A nanobody against a ParB/sulfiredoxin domain: what the site asks of a binder

Target, the ParB/sulfiredoxin domain-containing protein from Erysipelotrichaceae: MINKKVHISKIHFTYVESEALIDSIAKRGVAIAVQVNMHDDYYECVDGNKRLTACKILSLQDKKFEMVPVMIMNDYSKAGSAFWGNTQNKH
Starting binder, a nanobody of 121 residues: QVQLQESGGGLVQAGGSLRLSCAASGRPISEYSMGWYRQAPGKERELVATILIKDIIFYADSVRGRFTIARDNAKNTVYLQMNSLNPEDTAVYYCNARRYPPSDYRVDRYWGQGTQVTVSS

The target sequence may be only one domain of the full protein. Binder residues are numbered sequentially along the chain shown, not by an antibody scheme.

The site on the target combines acid and grease. E17, E19, D23 and D62 supply negative charge. I22, A26, I57, L58, L60 and F65 supply a hydrophobic surface, mostly from two helices. Y15 sits in a loop at one side, and K27 and K56 add some positive charge.

The starting binder meets this surface with CDR2, CDR3 and two framework residues. In CDR2, L52, I53 and I56 lie against the helix around I57, L60 and Q61, while T50 and F58 rest on Y15, as does framework L47. In CDR3, R98 forms a salt bridge with E17, and R109 forms salt bridges with E19 and D23. Between them, Y100 packs on I22, I57 and L58, and its backbone hydrogen-bonds to Q61. P102 covers Q61 and D62, V107 touches D23, and framework Y37 hydrogen-bonds to E17.

Every structure and every binding effect on this page is computed; none has been measured. Each mutant is compared with the reference, meaning the best design so far, which at first is the starting binder.

The first mutant changes R to L at position 98 in CDR3, where R98 holds its salt bridge with E17. The mutation is disfavored by the calculation. L98 only grazes E17 and I57, and nearby I56 loses L60 while Y100 trades I57 for A26. A likely reason is that leucine has no charge to offer the acidic E17. The reference stays as it is.

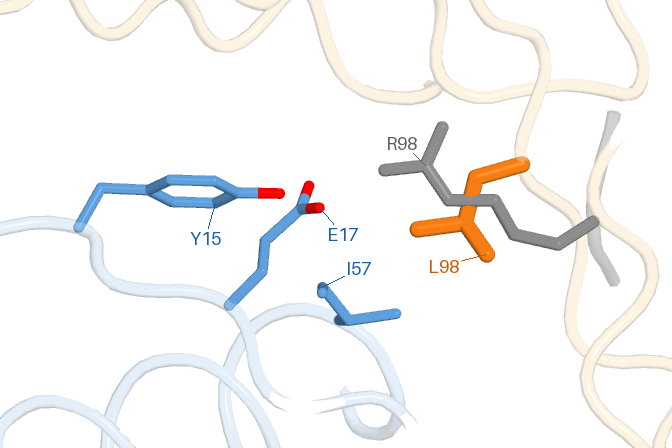
Close-up of R98L, with the old side chain gray, the new one orange and target residues Y15, E17 and I57 blue. These views use one predicted model apiece and draw its polar contacts as dashes; only those that persist from model to model count as bonds in the text.

The next mutant changes Y to K at position 105 in CDR3. Y105 sits at the edge of the interface and makes only slight contact with K27 of the target. Computed binding goes up, and this mutant becomes the reference. The contacts do not explain the gain: K105 lies near the target's K64, a pairing of like charges that would not be expected to help by itself.

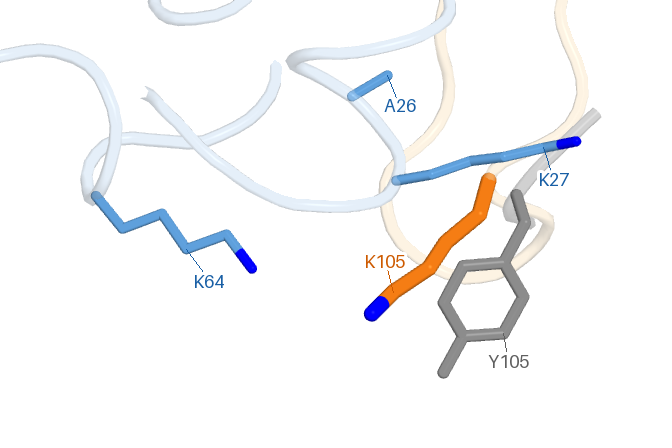
Close-up of Y105K, with target residues A26, K27 and K64.

At position 106, next along CDR3, the mutation is R to D. R106 has no lasting contact with the target. The calculation disfavors the mutant, and the reference is kept. D106 touches nothing either, while I53 gains L60 and P102 loses Q61. Since no direct contact is lost, one possible reason is charge at a distance: an acid replaces a base on a binder that faces several acidic target residues.

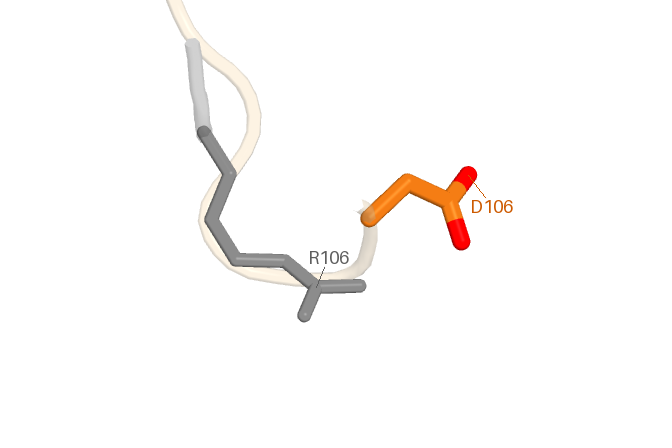
Close-up of R106D, with the old binder laid onto the new pose and no target residue close enough to be drawn.

The next mutation is R to S at position 109 in CDR3, where R109 packs on E19 and forms salt bridges with both E19 and D23. Computed binding goes down, so the mutant is set aside. S109 has only a faint contact with E19, and the whole binder shifts. In the new pose I53 reaches L60, the K54 side chain hydrogen-bonds to the backbone of L60, and F58 packs on K56, but Y100 loses L58. The likely cause is the loss of a long, positive side chain between two acids, which the new contacts do not make up for.

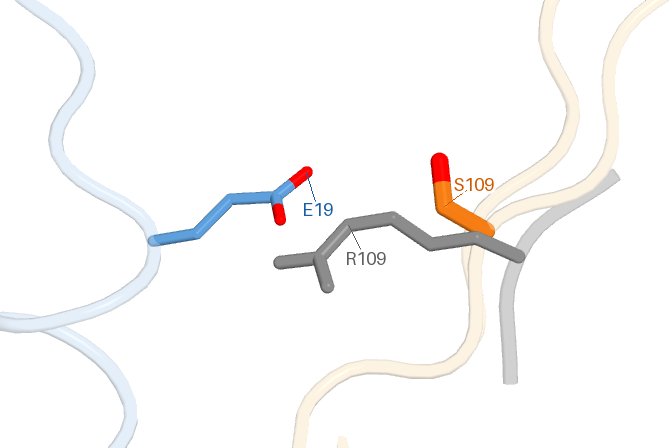
Close-up of R109S, with the old binder laid onto the new pose and target residue E19.

Y100, at the center of the CDR3 contact, is changed from Y to H. The tyrosine packs on I22, I57 and L58, and its backbone hydrogen-bonds to Q61. The calculation sees next to no difference, and the reference stays. H100 keeps L58 and the backbone hydrogen bond but gives up I22 and I57. Meanwhile R98 picks up I57, V107 picks up I22, and P102 loses Q61. Perhaps these neighbors compensate for the smaller ring.

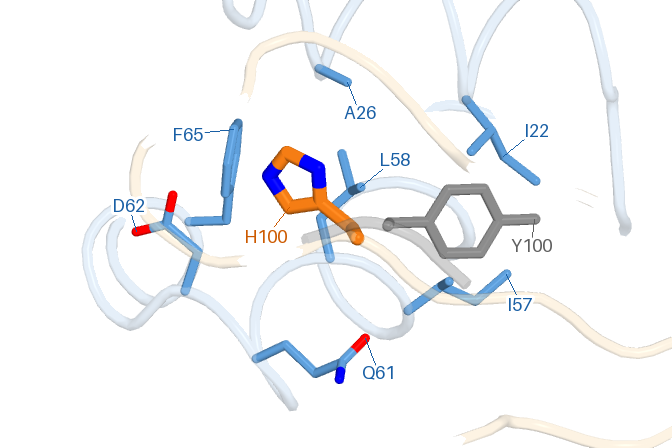
Close-up of Y100H, with target residues I22, A26, I57, L58, Q61, D62 and F65.

In CDR2, the mutation I to S at position 53 replaces a side chain that packs on Q61, close to L60. It is strongly disfavored by the calculation, and the reference does not change. The model no longer places the binder with confidence, so no new contacts can be read from it. The plain inference is that a small, polar serine cannot replace a hydrophobic side chain here.

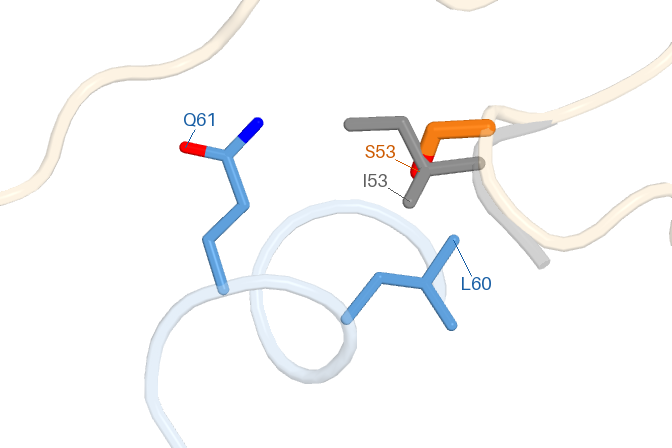
Close-up of I53S, with target residues L60 and Q61.

The next mutant has F to Y at position 58, at the end of CDR2, where F58 packs on Y15. Computed binding is about level with the reference, which is retained. Y58 still packs on Y15, and I53 gains L60. The two side chains are both aromatic and differ by one hydroxyl group, which probably accounts for the small effect.

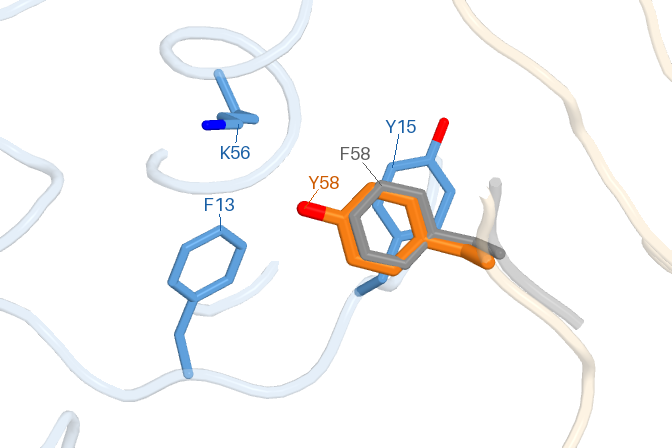
Close-up of F58Y, with target residues F13, Y15 and K56.

Position 53 is then changed from I to L. In the reference, I53 packs on Q61. The mutation is favored by the calculation, and the mutant becomes the new reference, carrying L53 together with K105. L53 packs on L60 as well as Q61. Leucine is the same size as isoleucine but differently branched, and its shape may suit this pair of residues better.

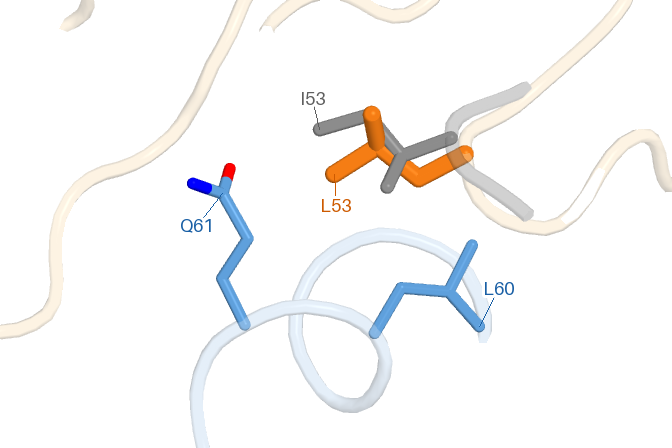
Close-up of I53L, with target residues L60 and Q61.

At position 107 in CDR3 the mutation is V to I, beside D23. Predicted binding hardly moves, and the reference stands. I107 packs on D23 as V107 does, and R98 adds a hydrogen bond to Y15. The exchange of one branched hydrophobic residue for a slightly larger one seems to be tolerated, without an evident benefit.

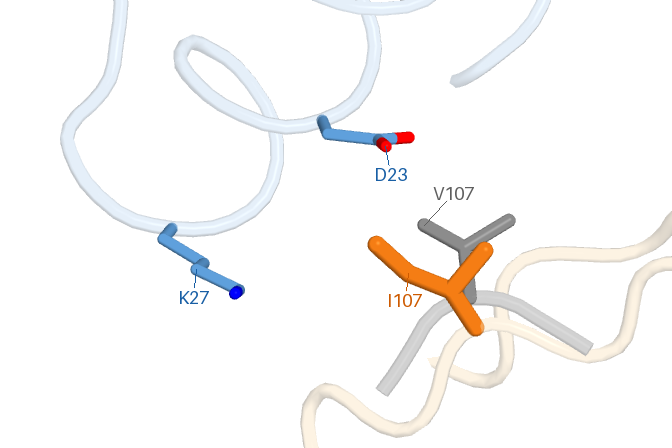
Close-up of V107I, with target residues D23 and K27.

R109, with its salt bridges to E19 and D23, is next changed from R to Y. The calculation disfavors this mutant, and the reference remains. Y109 packs on E19 and hydrogen-bonds to E17, but the binder shifts. Y100 gains a hydrogen bond to E17, P101 reaches A26 and V107 reaches I22, while Y37 loses its hydrogen bond to E17, L52 loses I57 and L53 loses L60. As with serine at this position, the positive charge facing E19 and D23 is gone, and that is the likeliest reason.

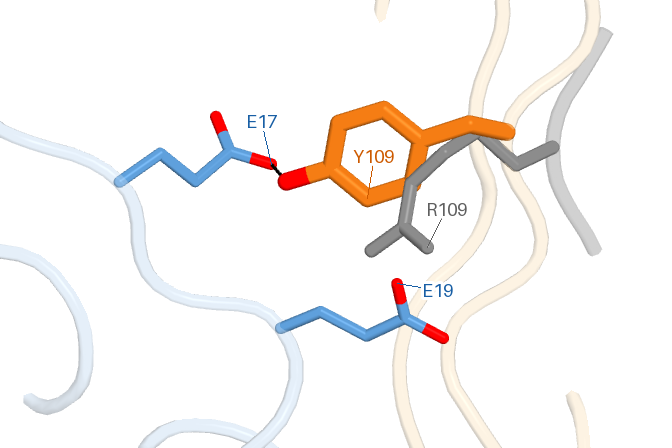
Close-up of R109Y, with the old binder laid onto the new pose and target residues E17 and E19.

The following mutant has R to Q at position 98, again in place of the salt bridge with E17. Computed binding goes down sharply, and the reference is unchanged. Q98 finds no lasting contact on the target. Glutamine is polar but uncharged, so it probably cannot replace the attraction between R98 and E17.

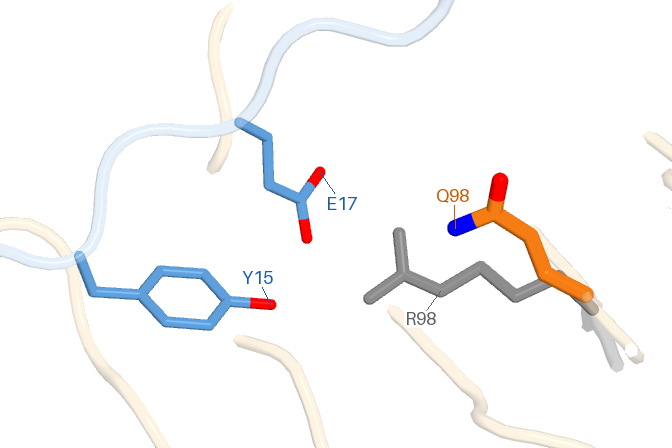
Close-up of R98Q, with target residues Y15 and E17.

In CDR2, T50 packs on Y15, and the mutation there is T to K. The mutant is heavily disfavored by the calculation and is not carried forward. K50 does form a salt bridge with E17 and packs on it, but the pose shifts. R98 leaves E17 for E19 and D23, I56 moves onto K56, and Y100 loses L58. It seems likely that the longer, charged lysine competes with R98 for E17 and disturbs the original fit.

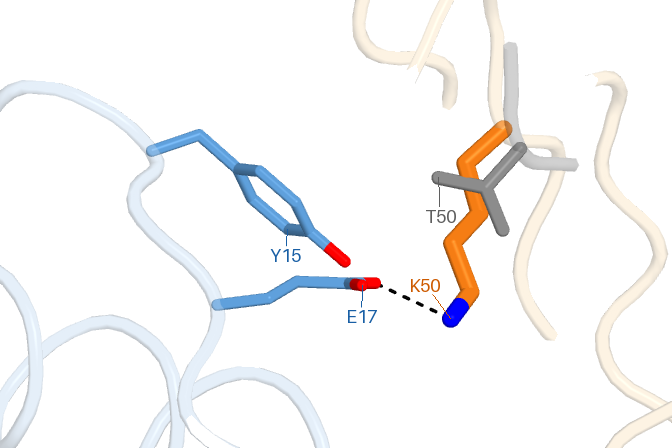
Close-up of T50K, with target residues Y15 and E17.

V107, which packs on D23, is now changed from V to S. Computed binding drops by a wide margin, and the reference holds. S107 hydrogen-bonds to D23, yet the binder shifts. The loss of hydrophobic bulk is a reasonable explanation, since isoleucine, which keeps that bulk, costs almost nothing at the same position.

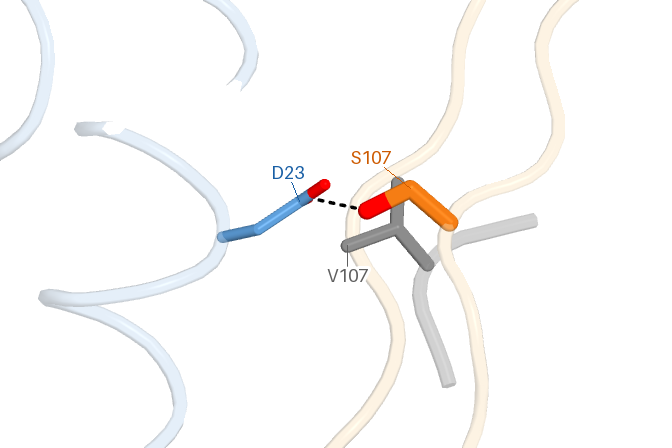
Close-up of V107S, with target residue D23.

The mutation F to Y at position 58 returns, this time on a reference that already has L53. F58 still packs on Y15. Computed binding goes up, and this mutant is the new reference, with K105, L53 and Y58. Y58 packs on Y15 just as F58 does, and framework Y37 now packs on E17. The contacts do not settle why the same mutation is neutral before L53 and helpful after it; the added contact at Y37 may contribute.

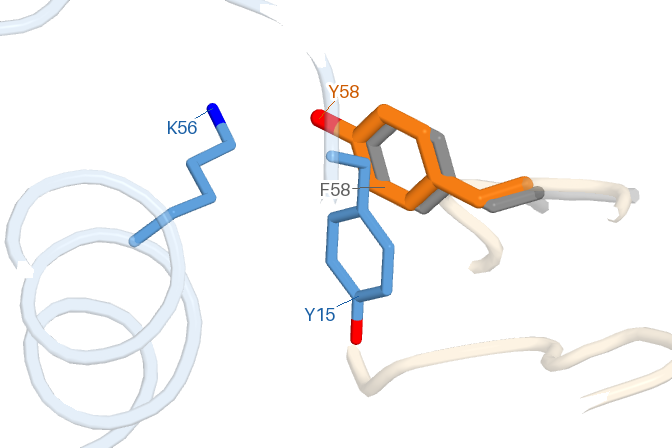
Close-up of F58Y, with target residues Y15 and K56.

R to D at position 106 is also tried on the newer reference, where R106 still has no lasting contact with the target. The calculation disfavors it here too, and the reference is kept. D106 touches nothing, but Y100 moves: it gains I22 and I57 and loses both its packing on A26 and its side-chain hydrogen bond to the A26 backbone. R98 also loses I57. An unfavorable negative charge near an acidic surface remains a plausible reason.

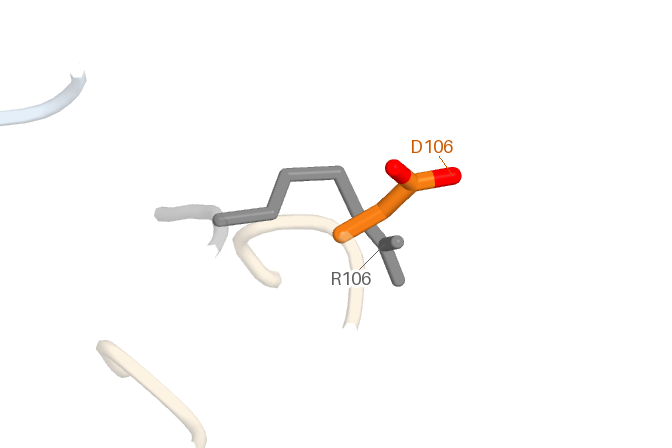
Close-up of R106D, with the old binder laid onto the new pose and no target residue close enough to be drawn.

At position 58, the mutation Y to D replaces the aromatic ring that packs on Y15. Computed binding falls steeply, and the reference stays. D58 still packs on Y15, but Y37 loses its packing on E17, R98 loses I57, and Y100 loses its hydrogen bond to the A26 backbone while gaining I22 and I57. P102 gains Q61. A small, charged side chain is probably a poor substitute for an aromatic one against Y15.

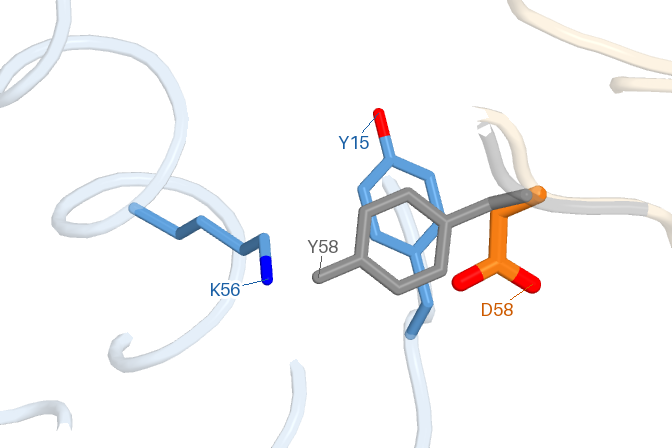
Close-up of Y58D, with target residues Y15 and K56.

R99, between R98 and Y100 in CDR3, has only slight contact with Q61. The mutation is R to S. The predicted effect is negligible, and the reference does not change. S99 has the same slight contact, and L52 loses I57. A side chain that does so little at the interface can probably be shortened at little cost.

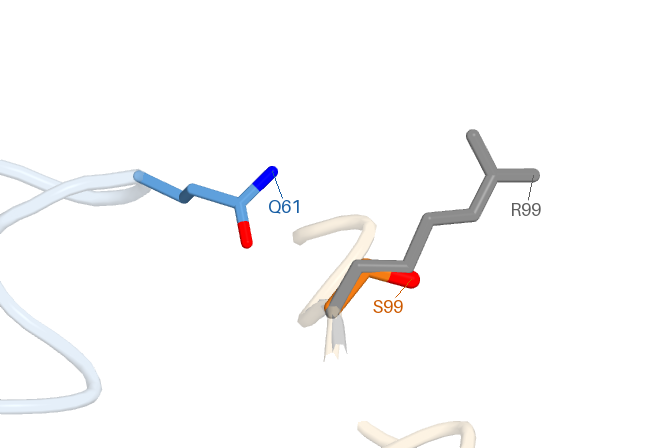
Close-up of R99S, with target residue Q61.

P102 in CDR3 packs on D62, and the mutation is P to R. The mutant is disfavored by the calculation, so the reference stands. R102 keeps the packing and adds a salt bridge with D62. Around it, Y100 gives up A26, including the hydrogen bond to its backbone, for I22 and I57; R98 loses I57, and V107 packs on D23. The new salt bridge apparently does not repay the cost of these changes.

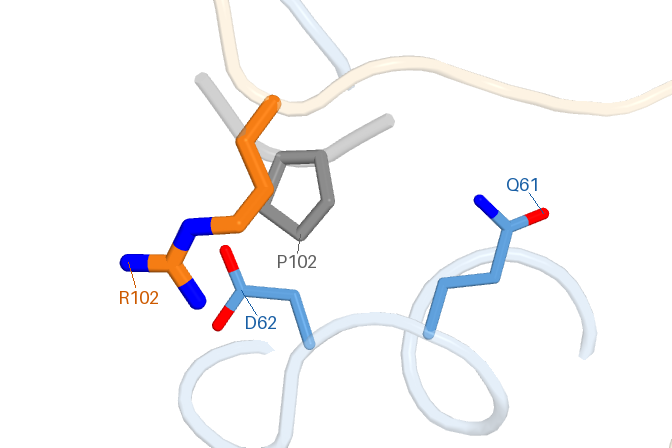
Close-up of P102R, with target residues Q61 and D62.

The best design overall is therefore the starting binder with Y105K, I53L and F58Y. Its computed binding is far better than that of the start, and its modelled interface is confident.

Final binder: QVQLQESGGGLVQAGGSLRLSCAASGRPISEYSMGWYRQAPGKERELVATILLKDIIYYADSVRGRFTIARDNAKNTVYLQMNSLNPEDTAVYYCNARRYPPSDKRVDRYWGQGTQVTVSS

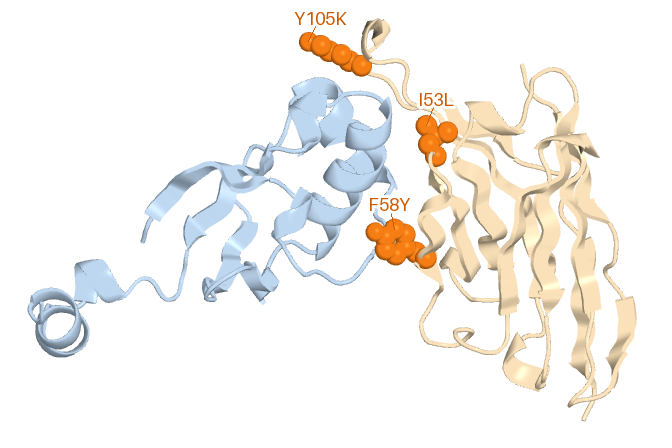
The whole final complex, with the target pale blue, the binder pale orange and the side chains that differ from the start shown as orange spheres.

What the predictions favor on this target is a hydrophobic center held between positive charges. R98 and R109 carry the charged part. R98 faces E17, and both leucine and glutamine are predicted to be worse there; R109 faces E19 and D23, and both serine and tyrosine are predicted to be worse. Arginine is the side chain to keep at each.

In CDR2, position 53 needs a hydrophobic side chain against L60 and Q61, with leucine preferred to isoleucine and serine strongly disfavored. Position 58 needs an aromatic ring on Y15. Tyrosine is at least as good as phenylalanine there, though its advantage appears only once L53 is present. T50 is best left small and uncharged, as far as the one lysine mutant shows.

In CDR3, position 107 favors a branched hydrophobic side chain: valine and isoleucine are nearly equal, and serine is much worse. P102 is preferred to arginine. Y100 makes many contacts in the final model, but histidine costs little in the one early test, so its exact identity is less certain. R99 tolerates serine. K105 is favored for reasons the contacts do not show.

The main thing to avoid is negative charge toward this acidic site: aspartate is disfavored at position 106 on two different references, and strongly so at position 58, where the loss of the ring may matter as much. A new polar contact is also no guarantee of improvement. K50, S107, Y109 and R102 each gain a salt bridge or hydrogen bond, and each is still predicted to bind less well than the residue it replaces.